A nanobody against a 3-hydroxyacyl-CoA dehydrogenase C-terminal domain-containing protein

The starting design was a 123-residue nanobody that rested all three binding loops, its CDRs, against a 3-hydroxyacyl-CoA dehydrogenase C-terminal domain-containing protein. Every structure and binding outcome here was computed rather than measured.

Target sequence: MLPEFGVHPFEARKECTGFIFNRIWAAIKRESLAVVAEGVARPEDVDGMFKSNLGVPAGPFQMMDAVGLDVVLDIENHYADEFPHLPRHVRELLQSYVDAGKLGVKSGEGFYSYRSGA

Starting nanobody: QVQLQESGGGLVQPGGSLRLSCAASGFSFPFYQDNWVRQAPGEGREWVSSINEFIGFIYYADSVKGRFTIARDNVKNTLYLLMDSLKSDDTAVYYCARIDFVRDSPDGLKISWGQGTQVTVSS

A model of the two together, with the target as the first chain:
């Protein structure tokens, strides 16, 4: 991240606020990953329900693939250091994708496939 | 689909600075992630920096943290990469890439690439 580690209204920060505060978004990602890790639904099912029910253009798995699953995993590991009771199976799911080289858009495959020319 | 055109590359000495621009035109969806990706000769692509204002996300690769800054001008629909303290290892073709989030696509994403701009850092 940029050299300043906090949000300051008058500092020259390159951080941007999304449609949801980062902590809430992190919780949404974690619960979405948990749904998949527990075998309740597939990534495309979760994303489809987000798009259909909330009217958003993309769901959490599409967003995670754009970010990169290695980056998502690093963020989750950071939260787990701060909140040690967070469930491990979410990070384990992410780790399995990262170990397989499935990093998302940047590697051509993540939760979805992004073959060359796509 | 969006069309992307990079500019601002060139030859610079080590320790120098450059500002890359990526002008976007044509149709794009309202939610997207913009990325800078570089490729040195004979090497794979390296995703250098990303910005996604929809989720409030900014990313820098470890190789460029503290030296490079990503920024957007939403009025001009232009993405920037401000590069300081350039090293010979930064020599590469730099591409901008836009990931559009597409509601009706099975993949949910459309990726557009610019043509690239050469950055050469040598004495």
């Amino acid at each position: 991240m940029l050299p300043e580690f906090g949000v300051h209204p008058f500092e020259a920060r390159k951080e941007c606020t999304g449609f949801i505060f980062n902590r809430i978004w992190a919780a949404i990602k974690r619960e979405s990953l948990a749904v998949v890790a527990e075998g309740v639904a597939r990534p495309e099912d979760v994303d489809g329900m987000f798009k259909s029910n909330l009217g958003v253009p993309a769901g959490p798995f599409q967003m995670m693939d754009a970010v990169g699953l290695d980056v998502v995993l690093d963020i989750e590991n950071h939260y787990a250091d701060e909140f040690p009771h967070l469930p491990r199976h979410v990070r384990e799911l992410l780790q399995s994708y990262v170990d397989a080289g499935k990093l998302g858009v940047k590697s051509g495959e993540g939760f979805y496939s992004y073959r060359s020319g796509a | 689909q969006v069309q992307l055109q990079e500019s601002g590359g060139g030859l610079v000495q080590p320790g120098g600075s450059l500002r890359l621009s990526c002008a976007a035109s044509g149709f794009s969806f309202p939610f997207y992630q913009d990325n800078w990706v570089r490729q040195a000769p004979g090497e794979g692509r390296e995703w250098v920096s990303s910005i996604n204002e929809f989720i409030g996300f900014i990313y820098y690769a470890d190789s460029v943290k503290g030296r490079f800054t990503i920024a957007r001008d939403n009025v001009k629909n232009t993405l920037y990469l401000l590069m300081d303290s350039l090293k010979s290892d930064d020599t590469a073709v730099y591409y901008c890439a836009r990931i559009d989030f597409v509601r009706d696509s099975p993949d949910g994403l459309k990726i557009s690439w610019g043509q690239g701009t050469q950055v050469t850092v040598s004495s």

Numbering runs sequentially along each chain, without an antibody scheme. In CDR1, F31 lay against target P57, and Q33 hydrogen-bonded to the backbone of target A66. In CDR2, F54, I55, F57 and Y59 covered a hydrophobic surface formed by target W25, P57, M63, V67 and V71. In CDR3, I99 and F101 met target A66, R103 bonded to the backbone of target K51, and L109 and I111 reached target Y114 and V105, respectively. Framework W47 leaned on target K106. Each step made one or two swaps in the best design so far, called the template.

Step 1 made F31I, replacing the ring that lay on target P57. In silico, affinity improved over the start, and the variant became the template. I31 still touched that proline, but the nanobody shifted, so the smaller side chain may have let it settle more comfortably.

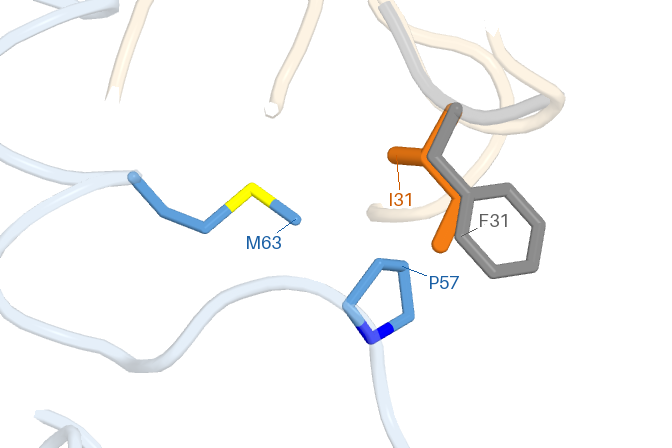
F31I beside target P57 and M63, with the old side chain gray, the new one orange and target residues blue. Here and below, any dashes link polar atoms that lie close in one sampled model; some don't hold up in repeat predictions, and the text doesn't count them.

Step 2 combined F54V and I55M. Both original residues touched target M63, and I55 also met target F21 and W25. Bearing these swaps, the nanobody was predicted to bind far less strongly, and the template stayed. No reliable pose emerged. A smaller valine and a more flexible methionine may have fitted this hydrophobic patch poorly, though neither was tested alone.

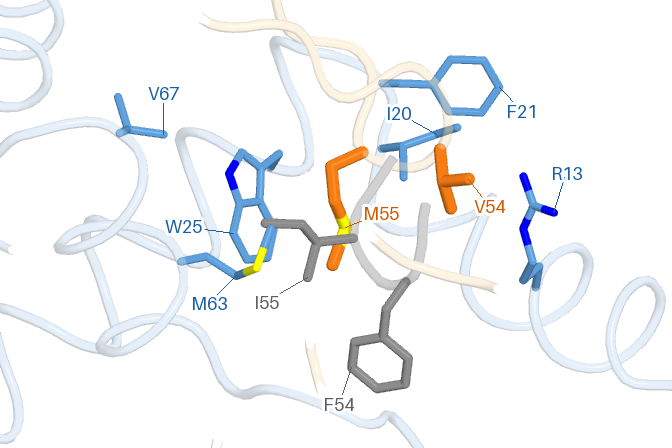
F54V and I55M near target F21, W25, M63 and V67.

Step 3 made G56Y, where glycine only grazed target F21 and N22. The modelled interface was better than the template's, and the swap was kept. Tyrosine lay against T17, G18 and F21 on a target helix, and the backbone of binder D107 gained a hydrogen bond to target Q62. Target G18 has no side chain, which probably let the broad ring approach closely and bury more surface.

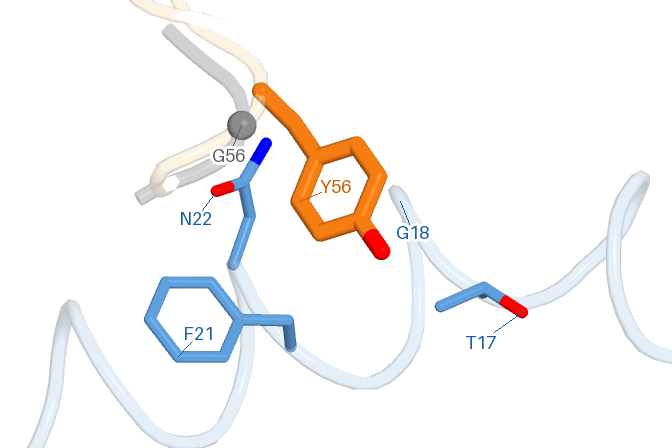
G56Y beside target T17, G18, F21 and N22.

Step 4 paired Q33Y with F101V. Q33 touched target A66 and bonded to its backbone, while F101 sat against target A58, M63 and A66. After these swaps, the nanobody was expected to bind far more loosely, and both were dropped. It could not be placed with confidence. Losing the glutamine's bond or shrinking the ring could each have been responsible.

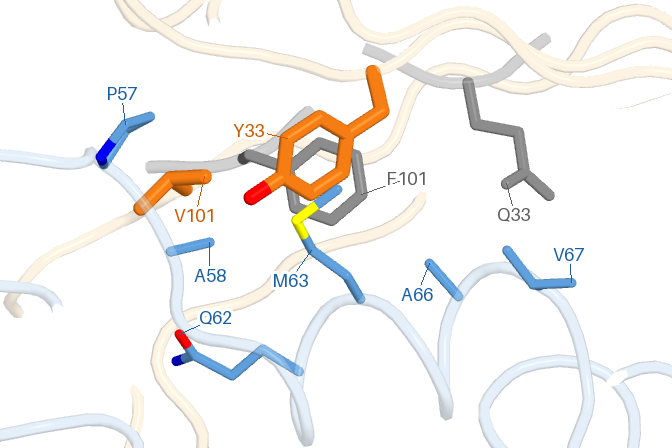
Q33Y and F101V near target A58, M63 and A66.

Step 5 tried V102I at a CDR3 position that brushed target P57. The prediction was for little effect, so valine stayed. Isoleucine remained just as peripheral, which probably left its extra carbon little to do. Binder R103 traded its packing against target K51 for a hydrogen bond to the backbone of target G55.

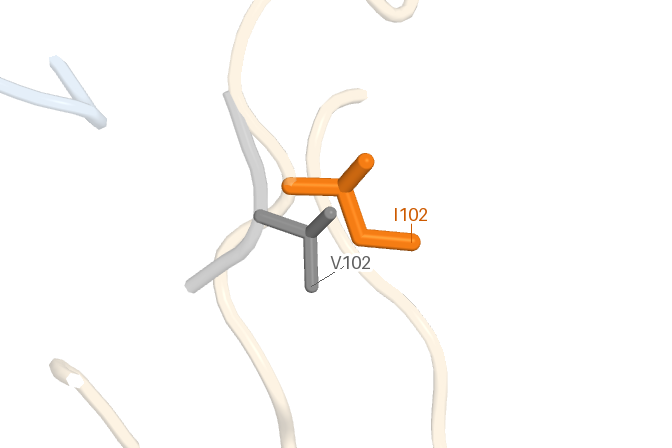
V102I, with no target residue close enough to be drawn.

Step 6 made Q33Y alone, replacing the glutamine bonded to target A66. Computed affinity fell far below the template's, and the swap was discarded. With no dependable pose, the reason had to be inferred: a rigid, bulky ring probably could not reproduce the bond made by a slender amide. This swap was enough for a large loss, so step 4 said little about F101V.

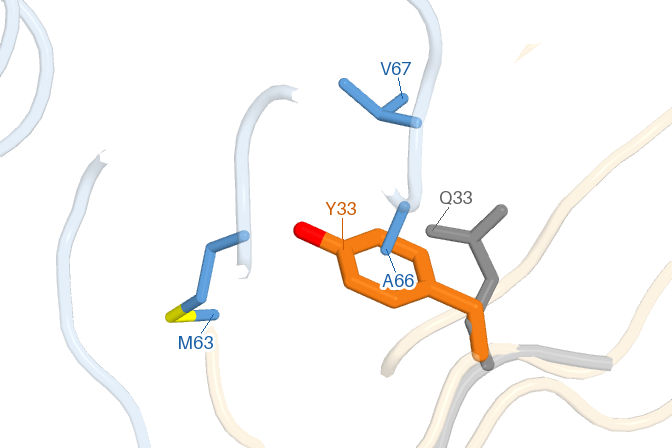
Q33Y beside target M63, A66 and V67.

Step 7 combined Y56D and G108S. Y56 covered target T17, G18 and F21, whereas G108 hardly reached target Q62. With this pair, the nanobody was predicted to bind less strongly, and the template held. D56 kept only the contact with target F21, and S108 remained marginal. Binder R103 and D107 also lost their hydrogen bonds to the target. A short, charged side chain plausibly covered the helix less well, although the serine may have contributed.

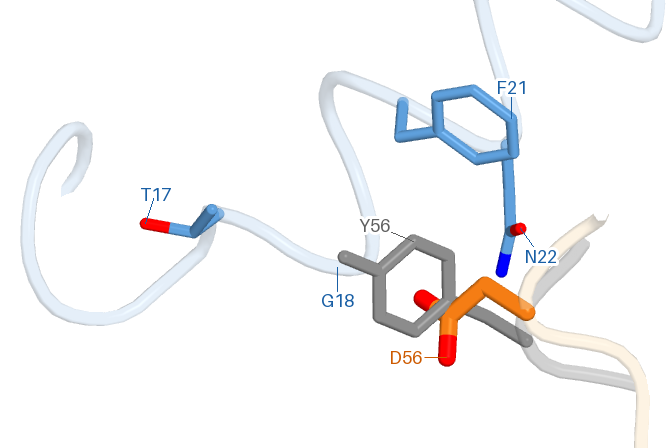
Y56D beside target T17, G18, F21 and N22.

Step 8 made F101S and R103N. F101 rested on target A58, M63 and A66, and R103 bonded to the backbones of target K51 and V56. The modelled interface was far worse, and neither swap was kept. S101 only skimmed target P57 and A58, N103 found no steady partner, and the pose moved, with binder F54 losing target M63. Shortening both side chains probably removed much of CDR3's support.

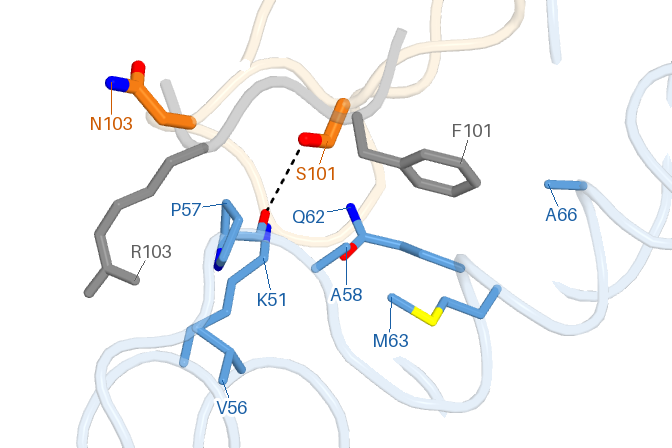
F101S and R103N near target K51, V56, A58, M63 and A66.

Step 9 made F101Y, adding a hydroxyl to the ring that touched target A58, M63 and A66. Afterward, much looser binding was predicted, and phenylalanine stayed. Tyrosine kept those neighbours and added target P57, while binder R103 exchanged its bonds to target K51 and V56 for one to G55. Burying a hydroxyl in a snug, nonpolar site may have been costly, even with the packing preserved.

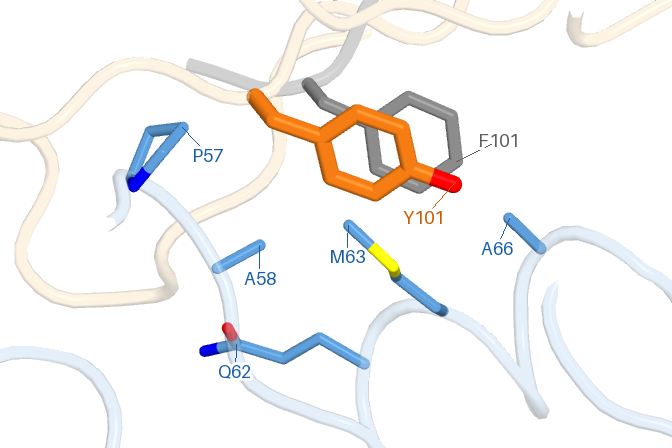
F101Y among target P57, A58, M63 and A66.

Step 10 tried R103K, replacing the arginine that bonded to target K51 and V56 and lay against K51 and P57. The predicted call was about the same binding, and the template was unchanged. Lysine kept only the contact with target P57. The arginine's bonds therefore seemed dispensable, at least when a long, positive side chain remained.

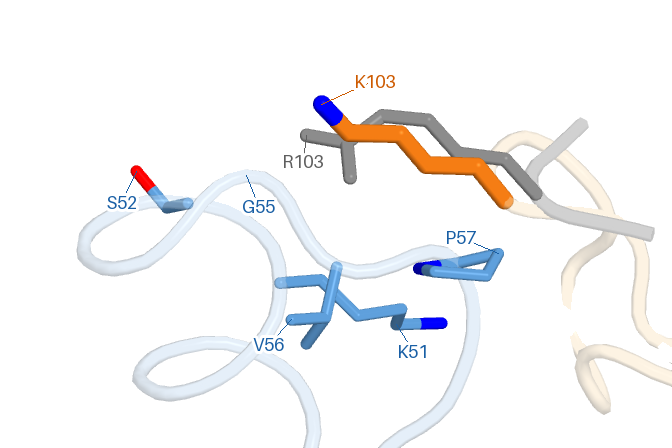
R103K beside target K51, V56 and P57.

Step 11 combined D107L and I111L. D107 touched target Y114 and bonded through its own backbone to target Q62, while I111 by then only grazed target V105. In silico, affinity improved, and both swaps entered the template. The contacts stayed the same, so they did not explain the gain. Leucine may have suited the ring of target Y114 better than a carboxylate, which is costly to take out of water, but neither swap was isolated.

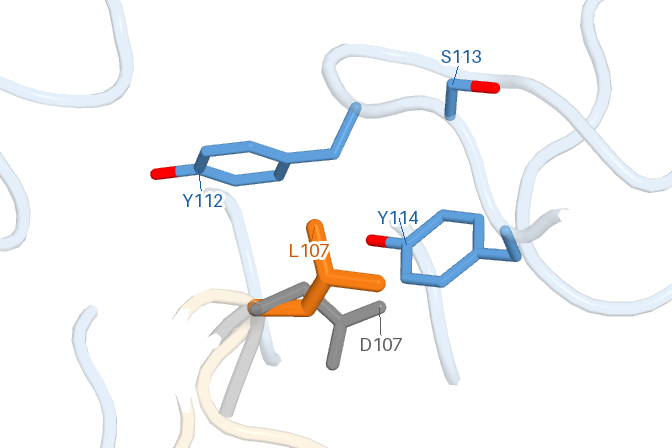
D107L beside target Y112, S113 and Y114.

Step 12 repeated R103K on the new template, where arginine still bonded to target K51 and V56. Bearing lysine, the nanobody was predicted to bind about as strongly, and arginine was retained. Both bonds again gave way to contact with target P57, suggesting that they added little net benefit.

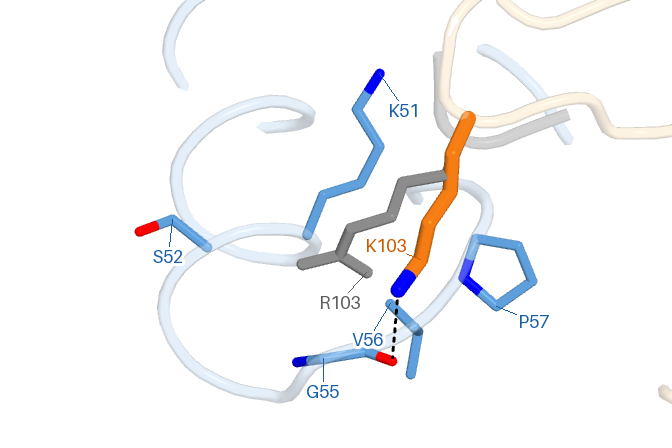
R103K near target K51, G55, V56 and P57.

Step 13 paired I55L with L109G. I55 met target F21 and W25, and L109 met target V105 and Y114. The computed interface was far worse than the template's, and the pair was set aside. No trustworthy pose was found. Glycine removed a hydrophobic side chain and may have loosened CDR3, while leucine's different branching may have disturbed the fit of CDR2.

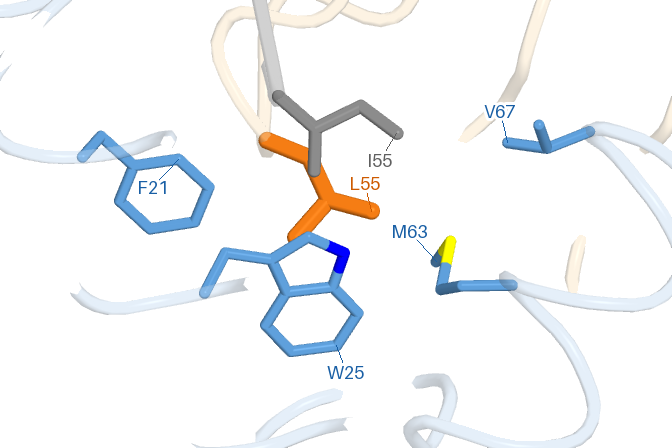
I55L near target F21, W25, M63 and V67.

Step 14 made I31V and F101W. I31 touched target P57, and F101 touched target A58, M63 and A66. After the swaps, binding was expected to be far looser, so the template stood. V31 had no steady contact, W101 reached only target P57 and A58, and the pose shifted, with binder R103 losing both bonds. Tryptophan was plausibly too large for the site, though the shorter valine could also have mattered.

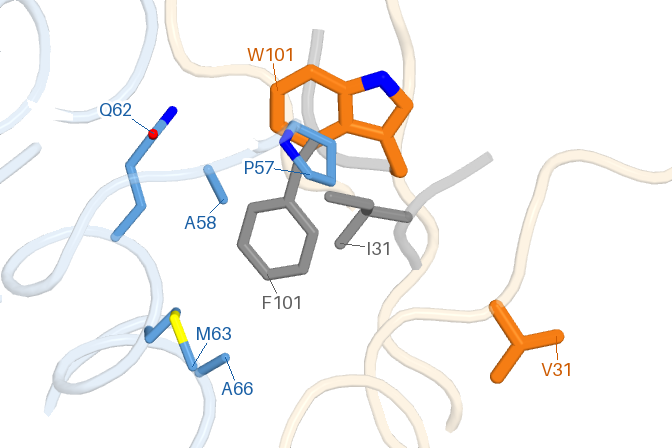
I31V and F101W near target P57, A58, M63 and A66.

Step 15 tried L107N with L109Y. Both leucines touched target Y114, and L109 also reached target V105. The prediction was a large reduction in binding, and the leucines stayed. The variant's placement was uncertain. A polar amide and a bulkier ring may together have suited this nonpolar patch poorly.

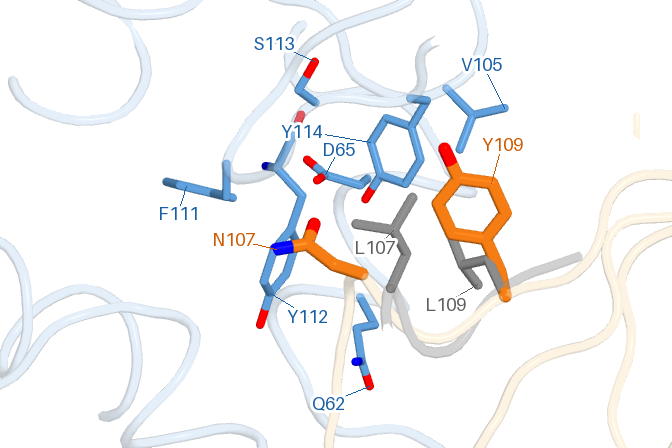
L107N and L109Y, laid onto the earlier design's pose, near target Q62, V105 and Y114.

Step 16 combined Y56S and V102L. Y56 lay on target T17, G18 and F21, and V102 brushed target P57. Computed affinity declined, and neither swap was carried forward. S56 only grazed target F21 and N22, as glycine had, while L102 stayed peripheral. Binder I55 gained target M63, but L107 lost target Y114. The missing ring was the likelier cause, consistent with steps 3 and 7.

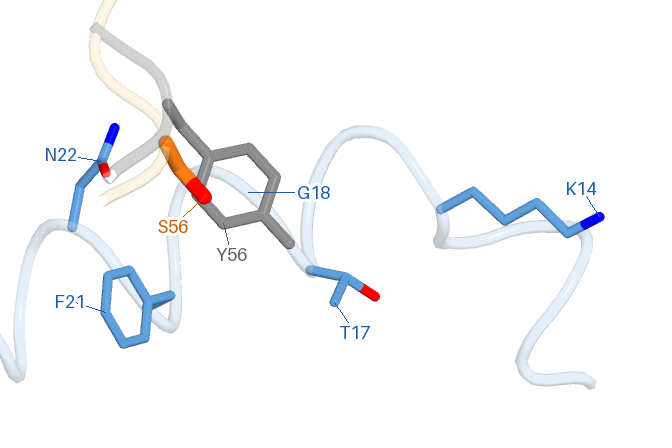
Y56S beside target T17, G18, F21 and N22.

Step 17 made D100E and L107T. D100 had no steady target contact, while L107 touched target Y114 and bonded to target Q62. With both swaps, predicted binding was about unchanged, and the template remained. E100 found no partner, and T107 kept both interactions. Binder I55 gained target M63, and the Y56 backbone bonded to target N22. Leucine thus seemed unnecessary at binder position 107, where being uncharged may have mattered more.

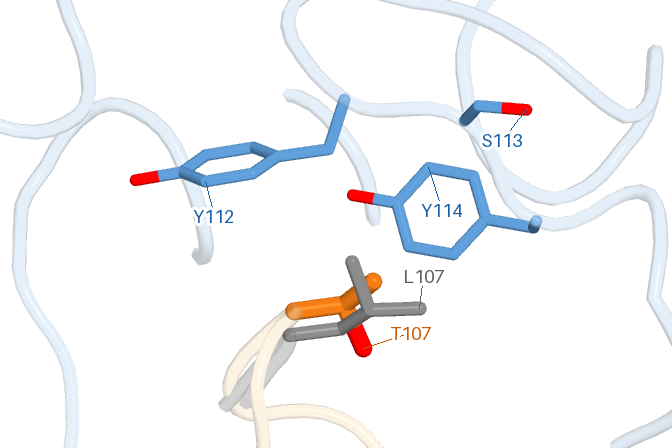
L107T beside target Y112, S113 and Y114.

The best design overall came from step 11 and carried F31I, G56Y, D107L and I111L. It was predicted to bind far better than the start, with moderate confidence in its modelled interface.

Final nanobody: QVQLQESGGGLVQPGGSLRLSCAASGFSFPIYQDNWVRQAPGEGREWVSSINEFIYFIYYADSVKGRFTIARDNVKNTLYLLMDSLKSDDTAVYYCARIDFVRDSPLGLKLSWGQGTQVTVSS

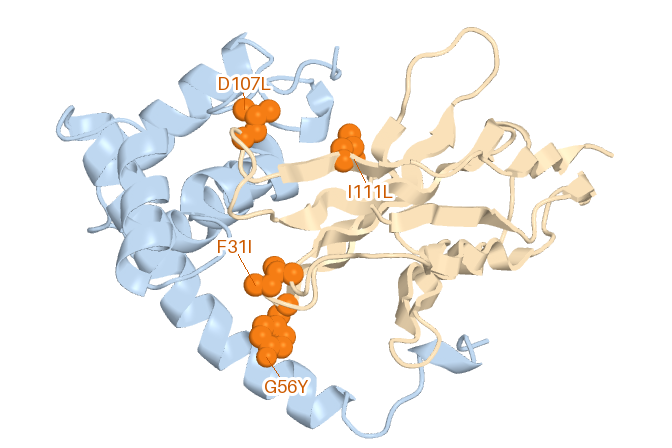
The final complex, with the target pale blue, the binder pale orange and side chains that differ from the start as orange spheres.

For this target, the predictions favored closely fitted hydrophobic contacts around a glutamine at binder position 33 that bonded to target A66. They favored phenylalanine at 101 against target A58, M63 and A66, tyrosine at 56 over target T17, G18 and F21, and isoleucine at 31 on target P57. Paired swaps gave less direct support for keeping binder F54, I55 and L109, and for leucine or threonine at 107 alongside leucine at 111. Binder position 102 accepted valine or isoleucine, and 103 accepted arginine or lysine. The predictions argued most clearly against tyrosine at 33 or 101 and, more tentatively, against resizing the side chain at 101 or putting a small polar residue at 56.